# Side chains at the interface: a minibinder for a PAS domain protein

The target is a PAS domain-containing protein from Clostridium perfringens, and the sequence used here may be just one domain of it.

Target sequence: MGTDLGEKINLEKLLDNFPFEIWIKNTEGKYIYVNKFTIKNLGLPKKEIIVKTDFEIRKTEIANNCYLSDKEVLINNKCIYNEEVILNGDYYESFAVYKFPISLDNGEYLLGGCAKEISYKKSFQKDFNNLFMKSSFEEVI

The site combines a strand surface rich in aromatic residues with neighboring helices and loops. The binder, a 73-residue miniprotein, meets it with two helices.

Starting design: MKKKERKKKEVEKLKKELKELIEREMEELAKRYREIVAKNDPEEAYRKILFLQFKAFEKIFKAAVKLRKAEEQ

Backbone model:
Amino acid sequence: MGTDLGEKINLEKLLDNFPFEIWIKNTEGKYIYVNKFTIKNLGLPKKEIIVKTDFEIRKTEIANNCYLSDKEVLINNKCIYNEEVILNGDYYESFAVYKFPISLDNGEYLLGGCAKEISYKKSFQKDFNNLFMKSSFEEVI
Amino acid sequence: MKKKERKKKEVEKLKKELKELIEREMEELAKRYREIVAKNDPEEAYRKILFLQFKAFEKIFKAAVKLRKAEEQ
């Protein structure tokens, strides 16, 4: 990707302005983009995520759940929002998960997704401020 | 208009639209933040605001993809 900083949008830098997991998949379920929060949550290097499906990088049960909700979005051409509970070691974590179809002008489709942990925590106020106070899009635009 | 000039004009139009969209979405989020915090307990407010941020992200990302596609033409 040969890109001059002043001529093309830096999509990765734009997406880093959102304080939650972001990923993009093609219609084959392969990851074509993941942001730093998604990478941290998956615990894999970016090179081991891109061009792979959930079945190649996640436990089968989790991959099946992703597959079903991804297909729901694409088949129905509708956004979905779910609150998911995941067992993390000896405790449960709740995640807000939002997925949406992206229709490209040439008839192609992509699947967008984002997620954030919503388990109740004493630092809830701090996360609250972070969600709202990020207005540094000027660096990208 | 020549092909190169039409592409450049389309890219500039989409860039302006993206900038304006981001500004509108952030302004709307700031407004809704105040309303939501005033009307809900902290846990409910967080969930509602997060959902609004997810929706703003969807809009901004879709506009950014459109711009990137125009840049790659």

At the outset, binder helix 2 lies across target Tyr81, Tyr98, Phe100 and Phe20, while helix 1 reaches target Phe128, Phe132 and Ile141. Nothing here is measured in an assay: all structures and effects on binding are a model's predictions. Each design applies its swaps to the best design so far and is compared with it.

## 1. Position 15

We begin with leucine in place of Lys15, a helix 1 residue with no steady target contact. Predicted binding is unchanged. Leucine finds no partner either, so its hydrophobic surface probably goes unused. The starting design stays.

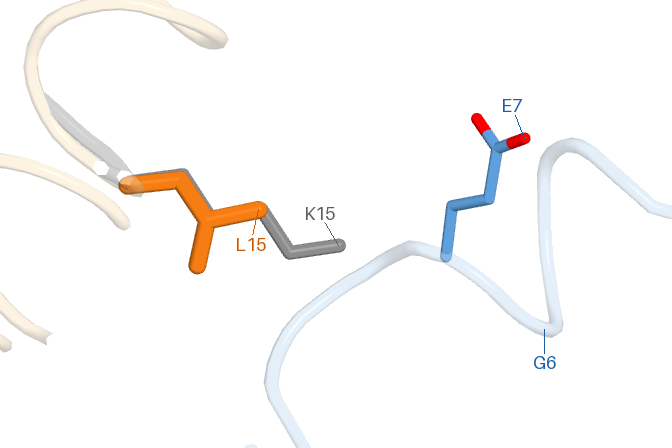
Leucine in place of Lys15 near target Gly6 and Glu7, with the old side chain gray, the new one orange and target residues blue. The close-ups each come from a single predicted structure, whose polar contacts are dashed; a bond that most other predictions lack is treated as absent in the text.

## 2. Position 50

Aspartate in place of Leu50 changes a helix 2 residue that rests against target Lys116. Predicted affinity falls, and the swap is dropped. Aspartate does form a salt bridge with Lys116, but the pairing may not repay the cost of stripping water from a charge and losing leucine's packing.

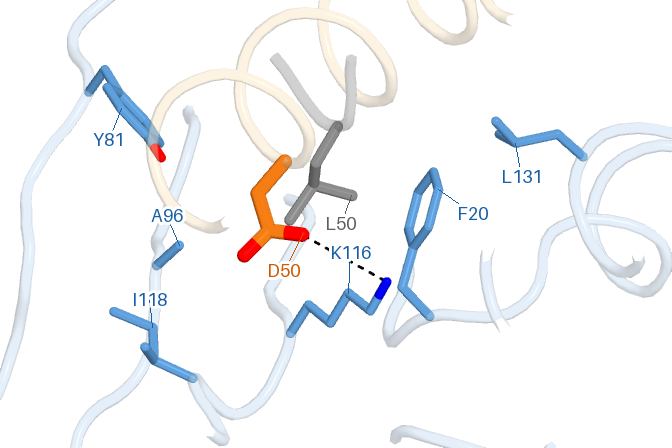
Aspartate in place of Leu50, with target Lys116, Phe20, Tyr81 and Leu131.

## 3. Positions 30 and 51

Valine goes in place of both Ala30, which contacts target Phe132, and Phe51, which contacts target Tyr81 and Tyr98. The predicted effect is neutral, and neither is kept. Val30 only grazes target Phe128, while Val51 holds Tyr81 and lets go of Tyr98. An aromatic ring at 51 seems dispensable.

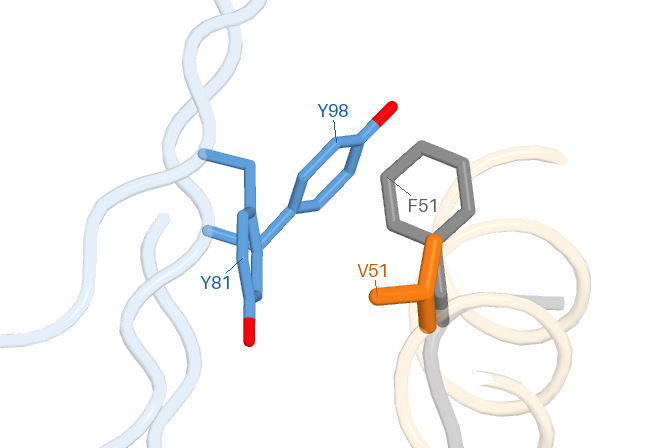
Valine in place of Phe51, beside target Tyr81 and Tyr98.

## 4. Positions 65 and 67

Late in helix 2 come threonine in place of Val65, which has no stable partner, and methionine in place of Leu67, which touches target Ile9. This is a poorer predicted binder and is set aside. Neither new residue makes a steady contact. Losing Ile9 may matter, though threonine could also contribute, since it suits helices poorly.

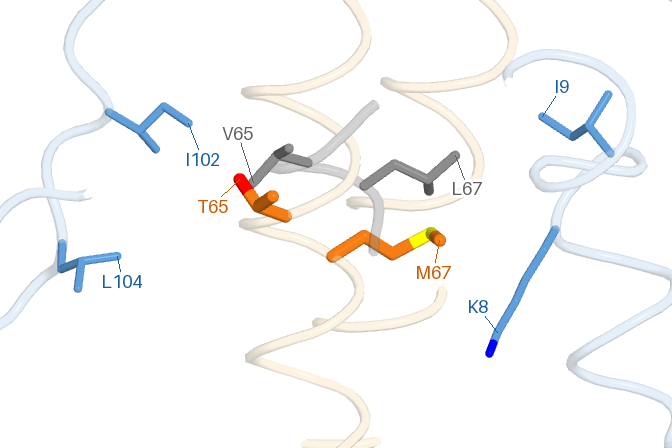
Threonine in place of Val65 and methionine in place of Leu67, near target Ile9, Ile102 and Leu104.

## 5. Positions 53 and 57

This design has asparagine in place of Gln53, which touches target Leu131, and tryptophan in place of Phe57, which sits among target Leu15, Phe18, Phe20, Ile22, Phe100 and Cys114. Predicted binding is much weaker, so both are discarded.

Asn53 still touches Leu131. Trp57 gains target Leu14 but loses Phe100, and binder Ile60 parts from Leu14 and Phe18. The larger ring may crowd the pocket, although this pair cannot separate the two effects.

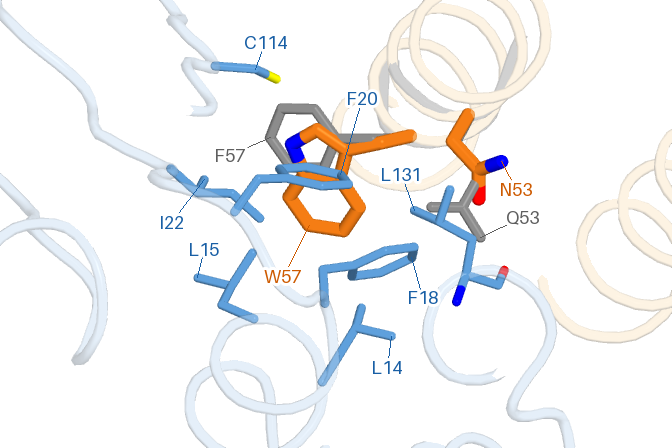
Asparagine in place of Gln53 and tryptophan in place of Phe57, with target Leu14, Phe18, Phe20 and Leu131.

## 6. Position 69

Glutamate in place of Lys69 reverses a charge on helix 2, where the lysine has no steady contact. Predicted affinity rises, and this becomes the best design so far.

Glu69 lies against target Leu104 and Asp105 and hydrogen-bonds to the Asp105 backbone. Binder Lys66 gains a salt bridge with Asp105 and a hydrogen bond to the target Ser103 backbone. These links apparently outweigh having two negative side chains close together.

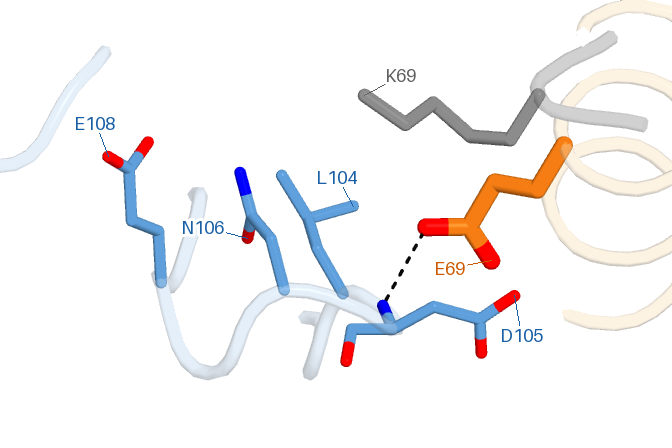
Glutamate in place of Lys69, beside target Leu104 and Asp105.

## 7. Positions 55 and 68

With Glu69 carried forward, we put leucine in place of both Lys55, which touches and hydrogen-bonds to target Tyr98, and Arg68, which touches target Ile9 and Leu11. Predicted binding holds level, and neither is adopted. Leu55 keeps Tyr98 without the hydrogen bond, and Leu68 keeps Leu11. The nonpolar parts of the original side chains may be what counts here.

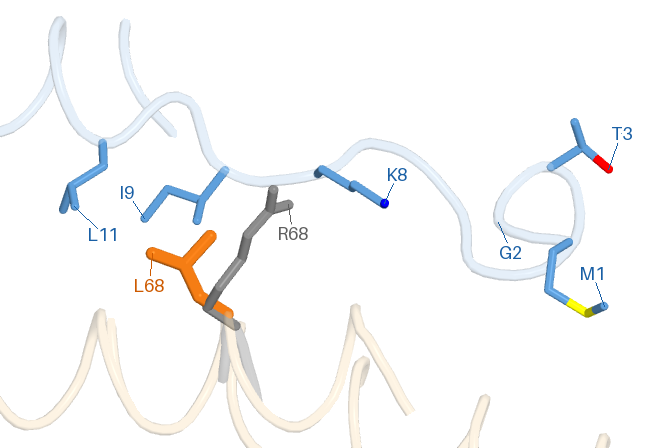
Leucine in place of Arg68, near target Lys8, Ile9 and Leu11.

## 8. Positions 29 and 58

Next are methionine in place of Leu29, which brushes target Phe132, and phenylalanine in place of Glu58, which contacts target Tyr98 and Phe100 and hydrogen-bonds to Tyr98. The predicted effect is negative, and both are dropped.

Met29 meets target Phe128 and Phe132, and Phe58 adds target Cys79. However, the Tyr98 hydrogen bond disappears, and binder Lys62 loses target Phe100 and its bond to the Pro101 backbone. The added packing may not compensate, though neither swap is isolated.

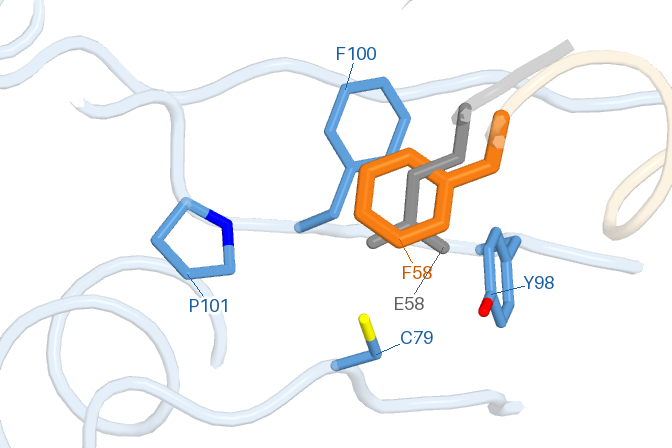
Phenylalanine in place of Glu58, with target Cys79, Tyr98, Phe100 and Pro101.

## 9. Position 51

Tyrosine in place of Phe51 adds a hydroxyl to the ring facing target Tyr81 and Tyr98. Predicted affinity is about the same. The contacts with both tyrosines persist, and the hydroxyl finds no hydrogen bond to the target. Phe51 stays.

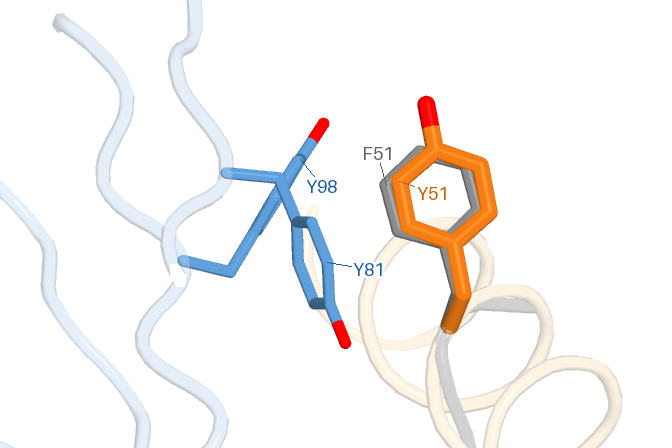
Tyrosine in place of Phe51 beside target Tyr81 and Tyr98, with the old binder laid onto the new pose.

## 10. Position 29

Valine in place of Leu29 shortens a side chain in light contact with target Phe132. The predicted effect is negligible. Valine sits against Phe132, suggesting that either hydrophobic residue serves, and leucine is retained.

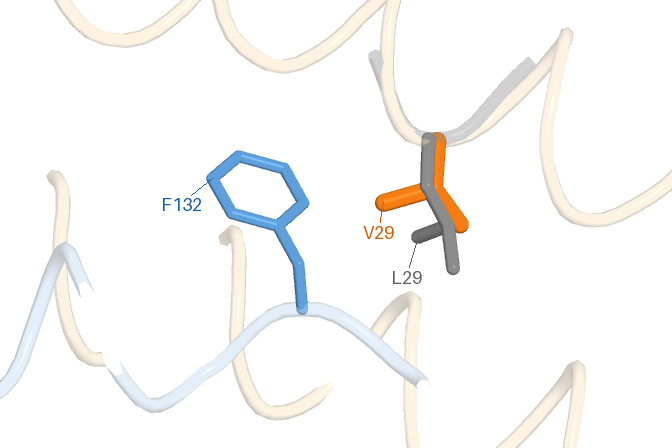
Valine in place of Leu29, next to target Phe132.

## 11. Position 57

Tryptophan in place of Phe57 now comes alone, in the pocket lined by target Leu15, Phe18, Phe20, Ile22, Phe100 and Cys114. Predicted binding is weaker, so Phe57 remains. Tryptophan keeps all these neighbors and adds target Leu14, while binder Lys66 loses its bond to target Ser103. More contact need not mean a better fit, and the pocket probably matches the smaller ring.

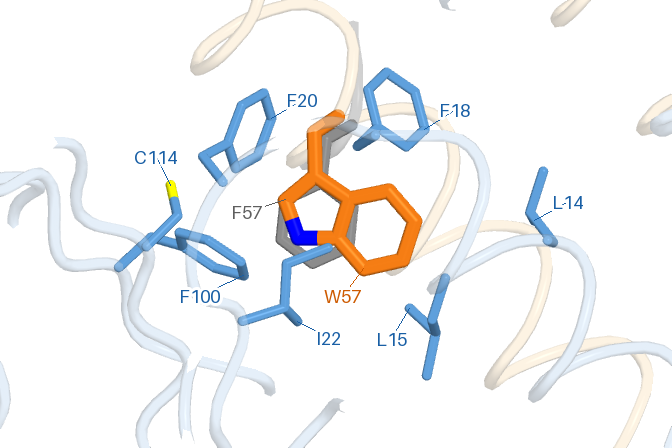
Tryptophan in place of Phe57, among target Leu14, Leu15, Phe18, Phe20 and Phe100.

## 12. Position 30

Glycine in place of Ala30 removes the methyl group from a residue that now only skims target Phe132. Predicted affinity does not shift. Glycine is just as marginal a contact, so the methyl appears to contribute little. The swap is not kept.

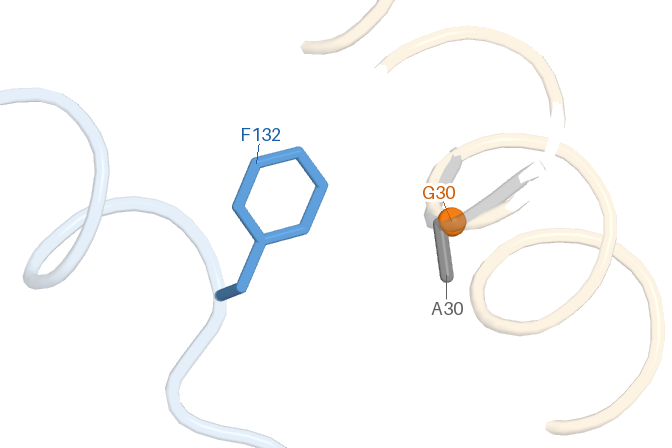
Glycine in place of Ala30, near target Phe132.

## 13. Positions 57 and 71

Lysine in place of Phe57, in the hydrophobic pocket, comes with aspartate in place of Glu71, which touches target Lys8 and hydrogen-bonds to the Ile9 backbone. The result is a far poorer predicted binder and is discarded. The model cannot place it reliably, so no new contacts can be read. Burying lysine's charge is the likely problem, but Asp71 may share the blame.

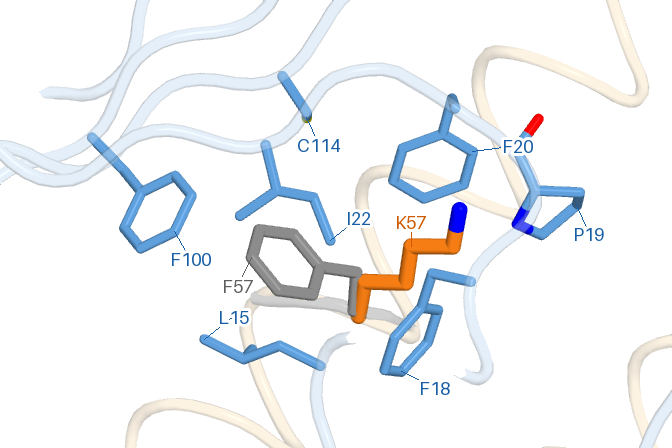
Lysine in place of Phe57, laid onto the earlier design's pose among target Leu15, Phe18, Phe20 and Phe100.

## 14. Position 72

Near the binder's end, aspartate in place of Glu72 shortens a residue just within reach of target Lys8. The predicted effect is neutral, and Glu72 stays. Aspartate makes a salt bridge with Lys8, but such a pair is probably worth little if water surrounds it.

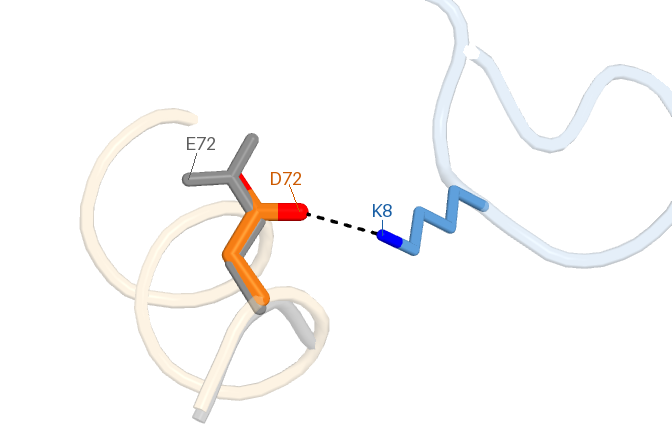
Aspartate in place of Glu72, beside target Lys8.

## 15. Positions 49 and 71

Here we have leucine in place of Ile49, which contacts target Phe128 and Leu131, and glutamine in place of Glu71, the partner of target Lys8 and Ile9. Predicted binding is comparable, and neither is carried forward. Leu49 trades Leu131 for target Phe124. Gln71 keeps both partners and also bonds to the target Glu7 backbone, so charge at 71 seems optional.

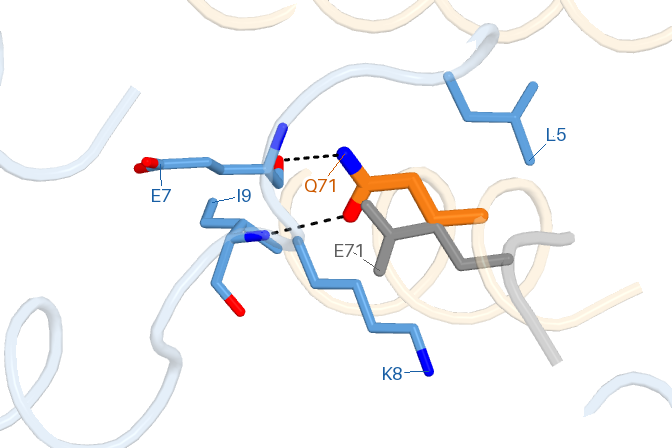
Glutamine in place of Glu71, with target Glu7, Lys8 and Ile9.

## 16. Positions 30 and 46

Serine in place of Ala30, at the edge of target Phe132, accompanies phenylalanine in place of Tyr46, which contacts target Ile118, Phe124, Asp127, Phe128 and Leu131. Predicted affinity is steady, so the best design so far stands. Ser30 has no lasting contact. Phe46 keeps Ile118 and Phe124 and adds target Lys116, suggesting that the ring matters more than the hydroxyl.

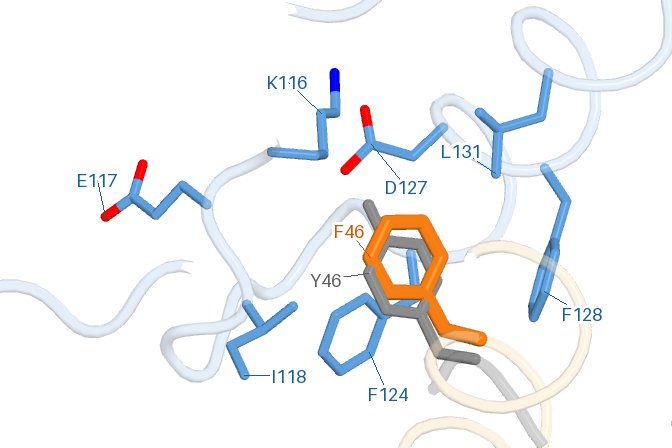
Phenylalanine in place of Tyr46, with target Lys116, Ile118, Phe124 and Phe128.

## 17. Positions 18 and 71

Glutamate in place of Leu18, which rests on target Ile141, is paired with asparagine in place of Glu71, which holds target Lys8 and Ile9. Predicted affinity falls, and both are dropped.

Glu18 has no stable contact, and Asn71 only brushes target Asp4. Binder Lys66 also loses its links to target Ser103 and Asp105. A charge may suit Ile141 poorly, and asparagine may be too short to reach Ile9; either could explain the result.

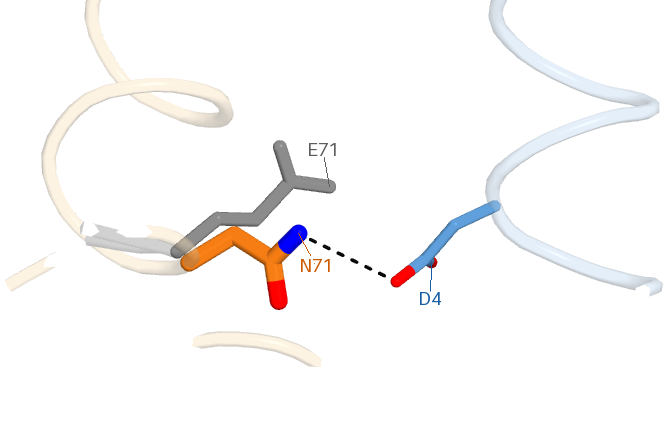
Asparagine in place of Glu71 near target Asp4, with the old binder laid onto the new pose.

## 18. Positions 15 and 26

On helix 1 come arginine in place of Lys15, which now hydrogen-bonds to the target Glu7 backbone, and glutamine in place of Met26, which touches target Lys134. Predicted binding is stronger, making this the best design so far.

Arg15 preserves the Glu7 bond. Gln26 lies against target Phe132 and Met133 and hydrogen-bonds to the Ser135 backbone, while binder Leu29 gains Met133. Glutamine's mix of carbon chain and polar tip plausibly suits this stretch, but the gain belongs to the pair.

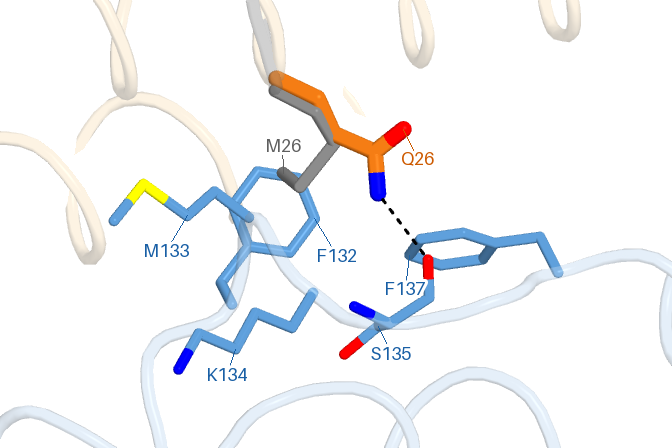
Glutamine in place of Met26, with target Phe132, Met133, Lys134 and Ser135.

## 19. Positions 22 and 57

Keeping Arg15 and Gln26, we try glutamate in place of Ile22, which contacts target Phe137 and Ile141, and methionine in place of Phe57, in the pocket by target Phe18 and Phe20. The predicted effect is strongly negative, and neither is kept.

Glu22 moves to target Leu14, and binder Leu18 and Lys19 lose Ile141. Met57 stays in the pocket but no longer reaches target Leu15. Both the displaced helix 1 contacts and the missing ring could contribute.

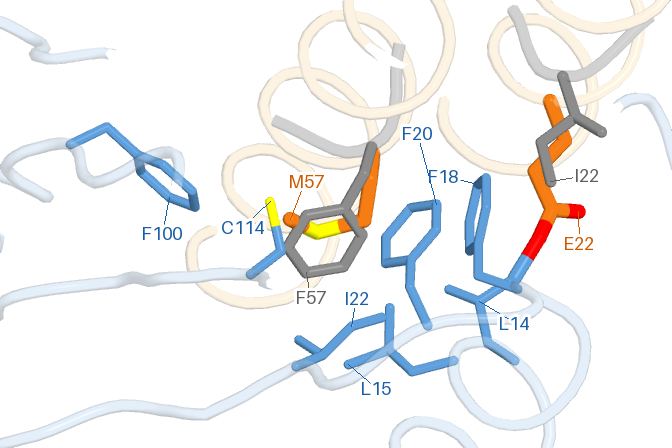
Glutamate in place of Ile22 and methionine in place of Phe57, with target Leu14, Leu15, Phe18 and Phe20.

## What this target wants from a binder

Design 18 is the best overall, carrying Arg15, Gln26 and Glu69. It is a far better predicted binder than the start, and the model is confident of its interface.

Final design: MKKKERKKKEVEKLRKELKELIEREQEELAKRYREIVAKNDPEEAYRKILFLQFKAFEKIFKAAVKLREAEEQ

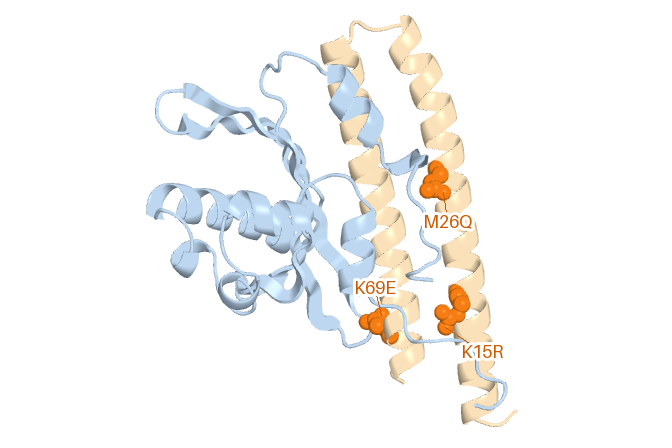
The final complex, with the target pale blue, the binder pale orange and side chains that differ from the start as orange spheres.

The predictions favor a hydrophobic center on binder helix 2, with phenylalanine at 57 and leucine at 50. Binder Phe54 and Phe61 also make broad contacts, though neither is varied. On helix 1, Leu18 and Ile22 cover target Ile141, and designs that put glutamate at either position fare worse, alongside other swaps.

Around that center, the predictions favor polar side chains that reach hydrogen-bond partners. Glu69 has the clearest support. Gln26 with Arg15, Glu58 against target Tyr98, and glutamate or glutamine at 71 rest on paired swaps. Binder positions 29, 30, 46, 49, 51, 55, 68 and 72 tolerate some variation.

The predictions argue against enlarging the ring at 57, putting charge into hydrophobic contacts, and assuming that an extra contact or salt bridge is a gain.